The target, a DUF2935 domain-containing protein from Brevibacillus: MEKYWDVMRGMIGLSTTCGEAIELLHERLHQNQIHEMAYLMADIADACNQLEKSTGMISPFLLKDNRLEELTKFRTEILEKLVGAFEQLDQVLAIQVLSSQMIPLQKEWQEEMTRTVVPHVLS

The starting nanobody: QLQLVESGGGLVQAGGSLRLSCTASGSTIYMGWFRQGPGKEREFVAVIEWKSGITYYVDSVKGRFTISRDNAKNTLYLQMNSLKSEDTAVYYCAALQQGGTTYYTYWGKGTRVTVSS

In silico complex, binder last:
Amino acid sequence: MEKYWDVMRGMIGLSTTCGEAIELLHERLHQNQIHEMAYLMADIADACNQLEKSTGMISPFLLKDNRLEELTKFRTEILEKLVGAFEQLDQVLAIQVLSSQMIPLQKEWQEEMTRTVVPHVLS
Amino acid sequence: QLQLVESGGGLVQAGGSLRLSCTASGSTIYMGWFRQGPGKEREFVAVIEWKSGITYYVDSVKGRFTISRDNAKNTLYLQMNSLKSEDTAVYYCAALQQGGTTYYTYWGKGTRVTVSS
């Protein structure tokens, strides 16, 4: 049980940092060339991968109606689109995917974390 | 070491209102309220993500209680309206704070709320 509390605490922190990085990438793509942002894109991808792993570890111990695994699948699909835009140096598509898909998904993720994970970690 | 100081508890008539405050000595990621009624286990009431303002409430207080924060004062609030006798409890402030590479939960000492008929 203590192992899962540490995982949950780590997810809260990583989710916050990942959300900040997603917002920063969106902002910076209005100021910089897309190839200059590859390092930040890589950091976001690593965070998403770690969140997916952590979600799988804790999901069986959460409410049955939690949406974390569902949101993880959506995020993976969106991440593939975003990575594709970076590979093609398609700055307009990257901005569009971030604003219309990734940022709204990250908000849903934070709401679900706040609902299903945070009360356990605080208790 | 984060310090949490609750205030605002007291005696109030059923149907009345009360506002609880909790001042934190430093920054936090989440802050929330728990309560423990007479002879009951401590239960979750409400939580707010400090930066975003995202909130979540236990069903029994939705529509009656509002959690909010004042970032400039590092102060969490719980506005309690339409109070019922079942809301009688010691209310505890709780916070999650990042400390380096790890995360810590802190609790206040509690403030008592009594709802009389």

The site is almost entirely helical. One stretch of the target runs from Arg9 to Glu20, and another from Lys107 to the terminal Ser123. Its Ile12, Val118, Val121 and Leu122 offer hydrophobic surface, while Thr16, Glu20, Gln110 and Thr114 offer polar partners. Numbering is sequential along each chain and follows no antibody scheme. All structures and binding effects here are computed, and would need confirming by experiment. Each candidate is built on the parent sequence, meaning the best design so far.

We begin with p.Thr105Trp in CDR3, where the threonine hydrogen-bonds to the backbone of target Val121 and rests against Leu122. The candidate scores far below the parent sequence, and no reliable binding pose emerges. An indole probably cannot fit where the small hydroxyl approaches the target backbone.

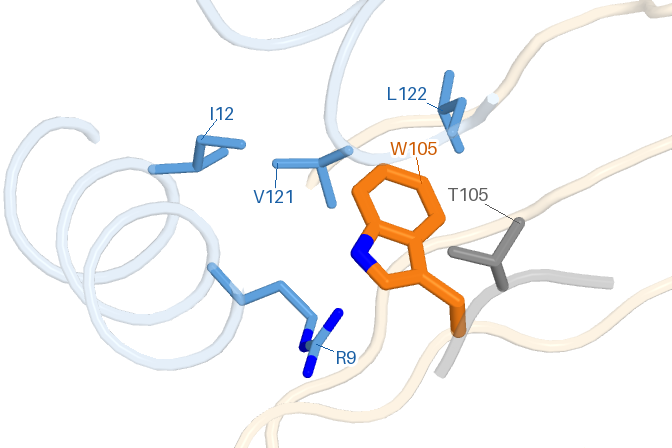
The p.Thr105Trp change, with the old side chain gray, the new one orange, and target Arg9, Ile12, Val121 and Leu122 blue. These views use one predicted model apiece and draw its polar contacts as dashes; only those that persist from model to model count as bonds in the text.

Also in CDR3, p.Leu96Ile alters a leucine lying against target Ile12 and Val121. This is expected to hurt. Isoleucine keeps target Val121 but trades Ile12 for Leu122, suggesting that branching nearer the backbone makes it harder to bridge the two stretches.

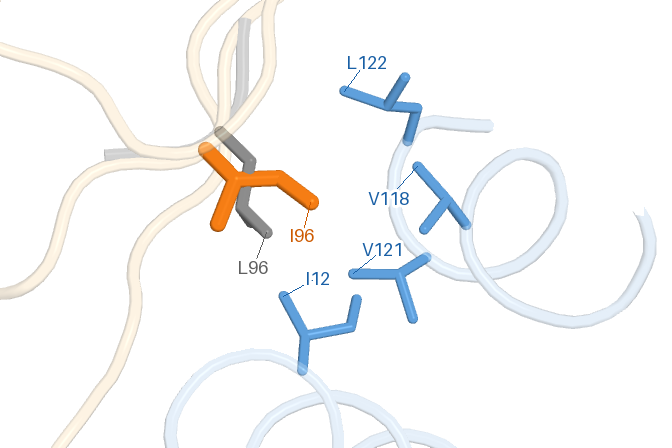
The p.Leu96Ile change beside target Ile12, Val118, Val121 and Leu122.

In CDR1, p.Tyr30Ile replaces a tyrosine that contacts target Ile12, Thr114 and Val118 and hydrogen-bonds to Thr114. It scores far below the parent, with no dependable pose. Isoleucine is hydrophobic, but presumably lacks the necessary reach, and its side chain cannot hydrogen-bond.

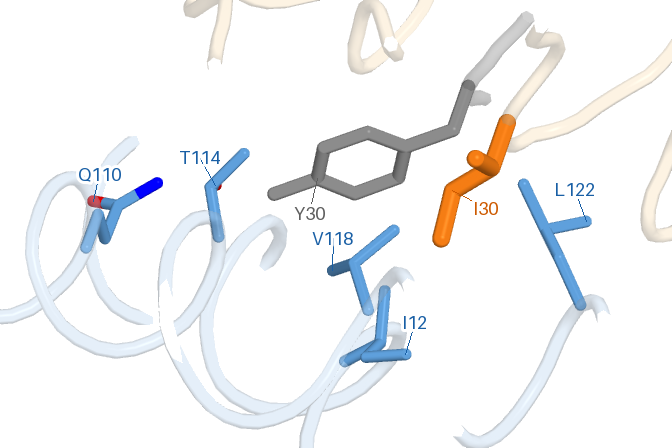
The p.Tyr30Ile change with target Ile12, Gln110, Thr114, Val118 and Leu122.

The change p.Thr101Gly removes a CDR3 side chain that has no lasting contact with the target. The candidate scores about level, so the parent stays. Glycine makes no steady contact either, as one would expect outside the interface.

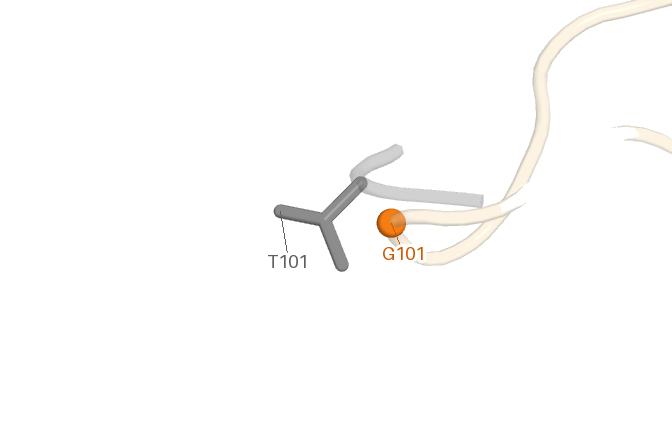
The p.Thr101Gly change, with no target residue close enough to draw.

At the base of CDR3, p.Ala94Phe and p.Ala95Phe enlarge two alanines that only graze target Leu122. Together they are expected to hurt badly, and the nanobody cannot be placed with confidence. The rings may crowd the loop's base, though either could be responsible.

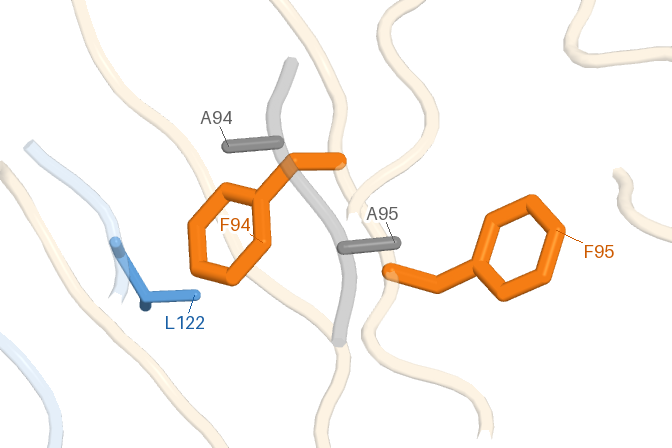
The p.Ala94Phe and p.Ala95Phe changes near target Leu122.

In CDR2, p.Ile54Trp replaces a residue seated against target Gln110, Glu111 and Thr114. This scores far below the parent and yields no convincing complex. Tryptophan is probably too bulky to sit so close to the helix.

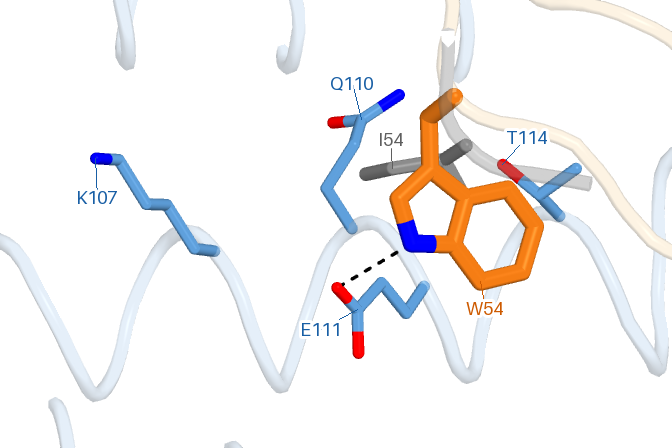
The p.Ile54Trp change with target Lys107, Gln110, Glu111 and Thr114.

With p.Tyr30Asn, a small amide replaces the ring that spans target Ile12, Thr114 and Val118. The expected harm is large, and the pose becomes uncertain. Asparagine can hydrogen-bond, but is likely too short and polar to cover this surface.

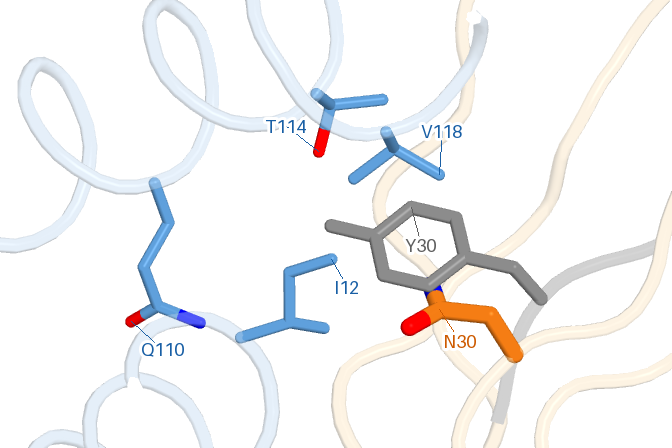
The p.Tyr30Asn change with target Ile12, Gln110, Thr114 and Val118.

Next, p.Lys51Tyr changes the CDR2 lysine that forms a salt bridge with target Glu20. The candidate scores below the parent. Tyrosine leans on that glutamate without pairing charges. The binder gains contacts with target Gly10, Val118 and Pro119, while its Leu96 loses target Val121. The cost could come from the ring's bulk, the lost charge, or both.

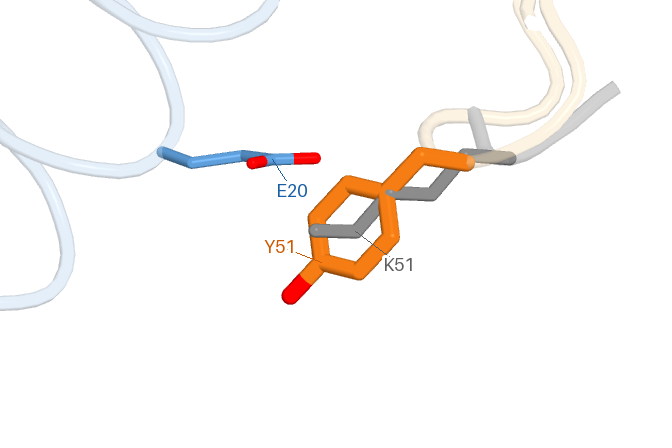
The p.Lys51Tyr change beside target Glu20.

The change p.Leu96Phe puts a ring in place of the leucine touching target Ile12 and Val121. It scores above the parent and is carried forward. Phenylalanine keeps both partners and adds target Arg9, while binder Tyr56 picks up target Pro119. The broader hydrophobic face seems to fill this space more completely.

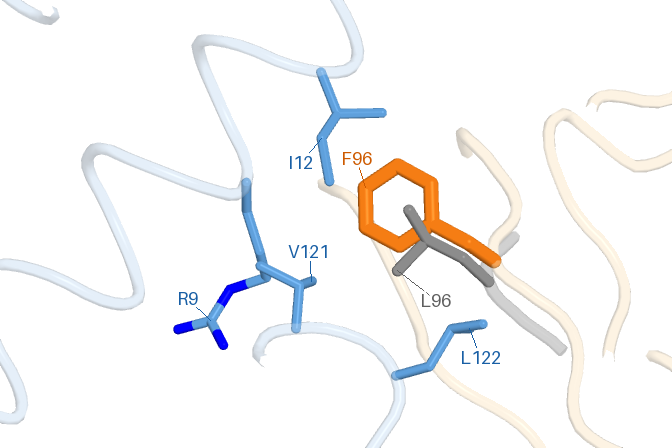
The p.Leu96Phe change with target Arg9, Ile12, Val121 and Leu122.

Further along CDR3, p.Tyr103Leu replaces a ring lying over target Arg9, Gly10 and Gly13. The result is essentially a tie, and the change is not kept. Leucine contacts target Arg9 and Ile12 and makes a backbone hydrogen bond to Arg9. Binder Phe96 exchanges target Arg9 for Val118 and Leu122, and binder Thr105 loses target Leu122, so gains and losses may cancel.

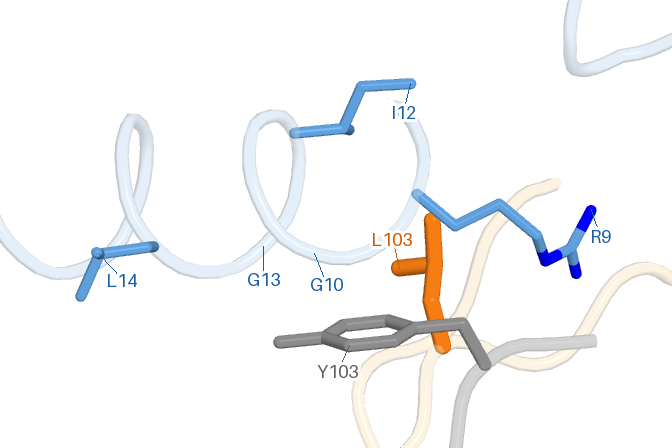
The p.Tyr103Leu change with target Arg9, Gly10, Ile12, Gly13 and Leu14.

With p.Phe96Arg, a charge replaces the ring that meets target Arg9, Ile12 and Val121. This is expected to hurt severely, and no trustworthy pose results. Burying a positive charge among hydrophobic residues, beside the target's own arginine, is the likely problem.

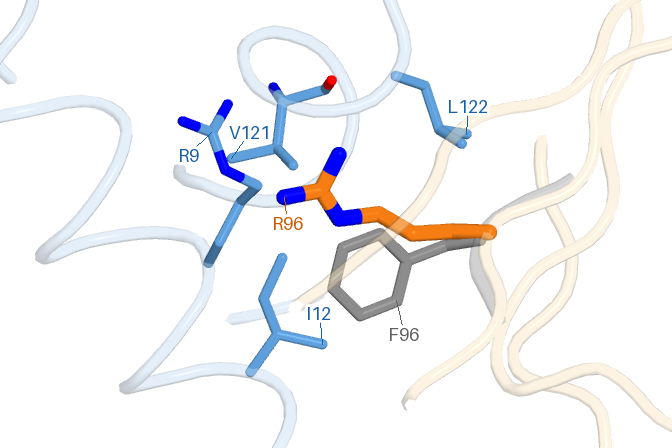
The p.Phe96Arg change laid onto the parent's pose, with target Arg9, Ile12, Val121 and Leu122.

The change p.Tyr30Trp enlarges the aromatic that contacts target Ile12 and Val118 and hydrogen-bonds to Thr114. It scores far below the parent, without a settled pose. Taken with isoleucine and asparagine, this suggests that the position needs tyrosine's particular combination of size and hydroxyl.

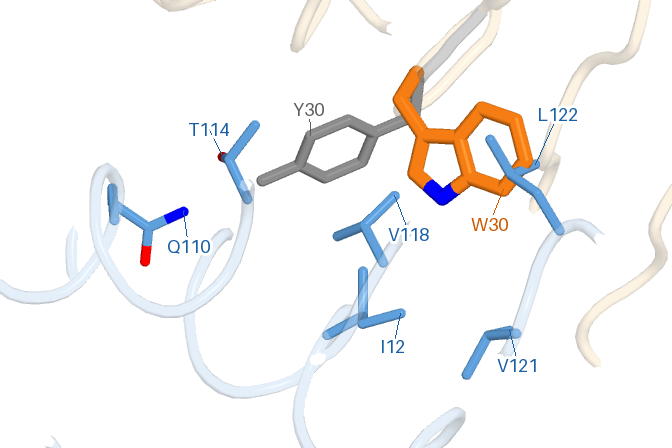
The p.Tyr30Trp change laid onto the parent's pose, near target Ile12, Gln110, Thr114 and Val118.

Combining p.Tyr30Trp and p.Phe96Arg alters both binder rings that touch target Ile12. The pair scores far below the parent, and its placement is unreliable. Each was strongly unfavorable alone, and neither appears to compensate for the other.

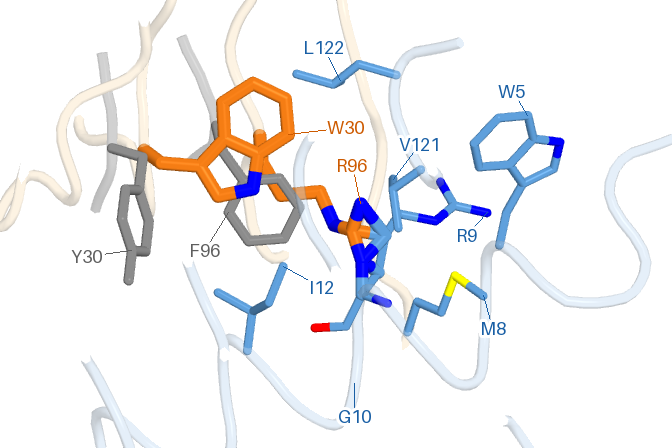
The p.Tyr30Trp and p.Phe96Arg changes near target Trp5, Met8, Arg9, Ile12 and Val121.

Another candidate pairs p.Trp50Met, at a CDR2 position without steady target contact, with p.Ala95Thr, where alanine just brushes target Leu122. The pair is expected to help, and both changes enter the parent sequence. Neither new side chain engages the target more than before. Instead, binder Thr105 gains packing against target Val121 and binder Trp107 hydrogen-bonds to the backbone of target Leu122, while binder Tyr56 loses target Pro119. The loops may settle differently, but the effect cannot be assigned to either change.

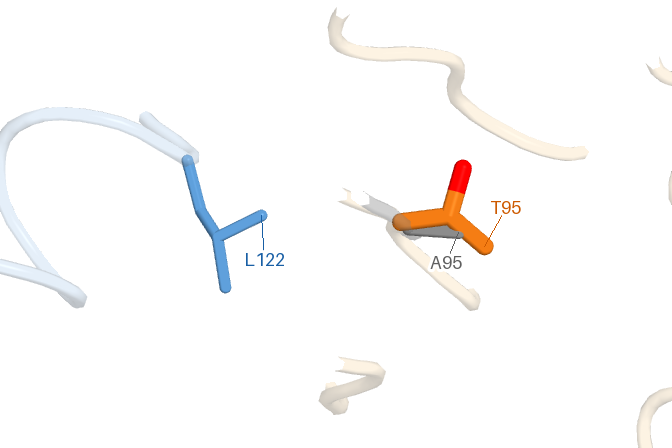
The p.Ala95Thr change near target Leu122.

With p.Lys51Ser, a short hydroxyl replaces the lysine that lies against target Glu20 and pairs with its charge. This scores above the parent and is kept. Serine still touches the glutamate, without a salt bridge. Binder Tyr30 gains a hydrogen bond to target Gln110, and binder Glu49 now nestles against target Thr16 and Gln110. A small residue may let CDR2 approach more closely, which would point to bulk as tyrosine's problem here.

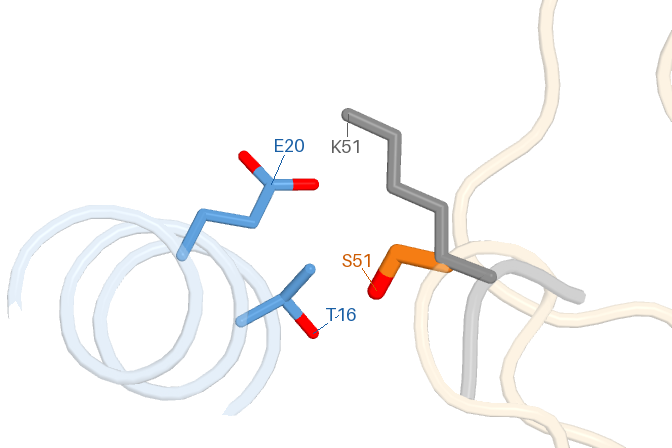
The p.Lys51Ser change with target Thr16 and Glu20.

The reversion p.Phe96Leu removes the ring contacting target Arg9, Ile12 and Val121. It scores far below the parent. Leucine reaches target Arg9 and Ile12 but misses Val121, and target Gln110 loses both its hydrogen bond with binder Tyr30 and its packing with binder Glu49. The ring apparently helps seat the wider interface.

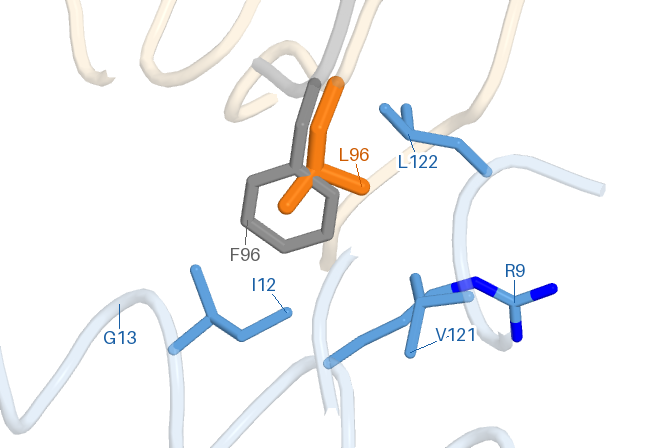
The p.Phe96Leu change with target Arg9, Ile12, Gly13, Val121 and Leu122.

In p.Phe96Tyr with p.Tyr103Asp, the ring on target Arg9, Ile12 and Val121 gains a hydroxyl, and the ring over target Arg9, Gly10 and Gly13 becomes an acid. The combination is expected to hurt. Binder Tyr96 keeps its partners and hydrogen-bonds to the backbone of target Arg9, but the aspartate hardly reaches that arginine. Hydrogen bonds from binder Glu49 to target Gln110 and from binder Trp107 to target Leu122 also disappear. Uncovering the glycines is a plausible cause, though the two changes are not separated.

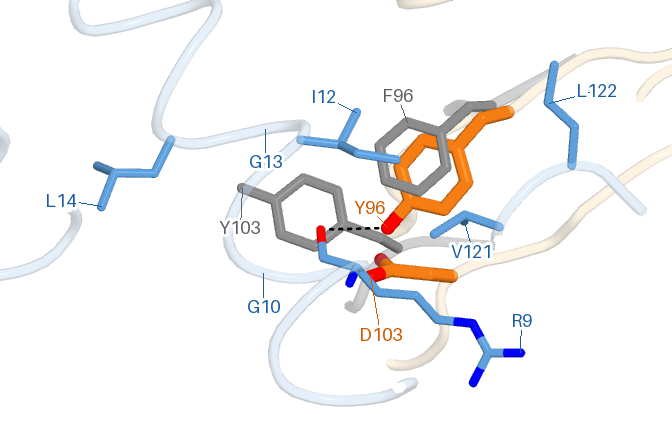
The p.Phe96Tyr and p.Tyr103Asp changes near target Arg9, Gly10, Ile12, Gly13 and Val121.

The best design carries p.Trp50Met, p.Lys51Ser, p.Ala95Thr and p.Leu96Phe, scores far above the start, and has a confidently predicted interface: QLQLVESGGGLVQAGGSLRLSCTASGSTIYMGWFRQGPGKEREFVAVIEMSSGITYYVDSVKGRFTISRDNAKNTLYLQMNSLKSEDTAVYYCATFQQGGTTYYTYWGKGTRVTVSS

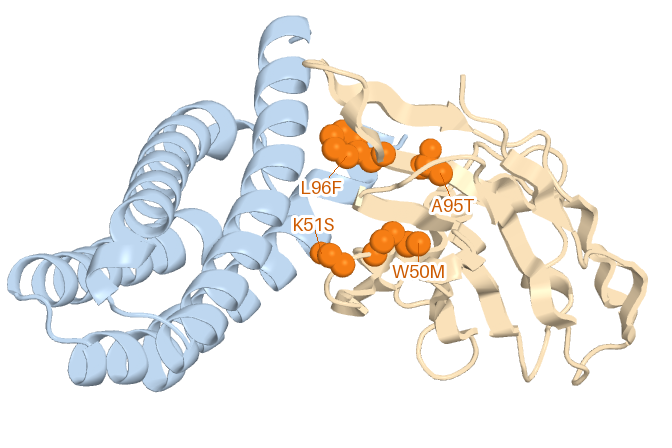
The final complex, with the target pale blue, the binder pale orange, and side chains that differ from the start as orange spheres.

The predictions favor a binder with aromatic rings bridging the target's two helical stretches: Tyr30 on target Ile12 and Val118, hydrogen-bonded to Gln110 and Thr114, and Phe96 on target Arg9, Ile12 and Val121. Around them, they favor a small serine at binder position 51, Ile54 against the helix and a compact Thr105 beside target Leu122, with binder Met50 and Thr95 supported only as a pair. Binder position 103 accepts tyrosine or leucine against target Arg9. Binder Glu49 supplies hydrogen bonds, and framework Phe34, Phe44, Val47 and Trp107 cradle the target's C-terminal end, although none of these is varied. The predictions argue against replacing binder Tyr30, putting a charged or aliphatic residue at 96, and introducing large rings at 51, 54, 105, or 94 and 95 together.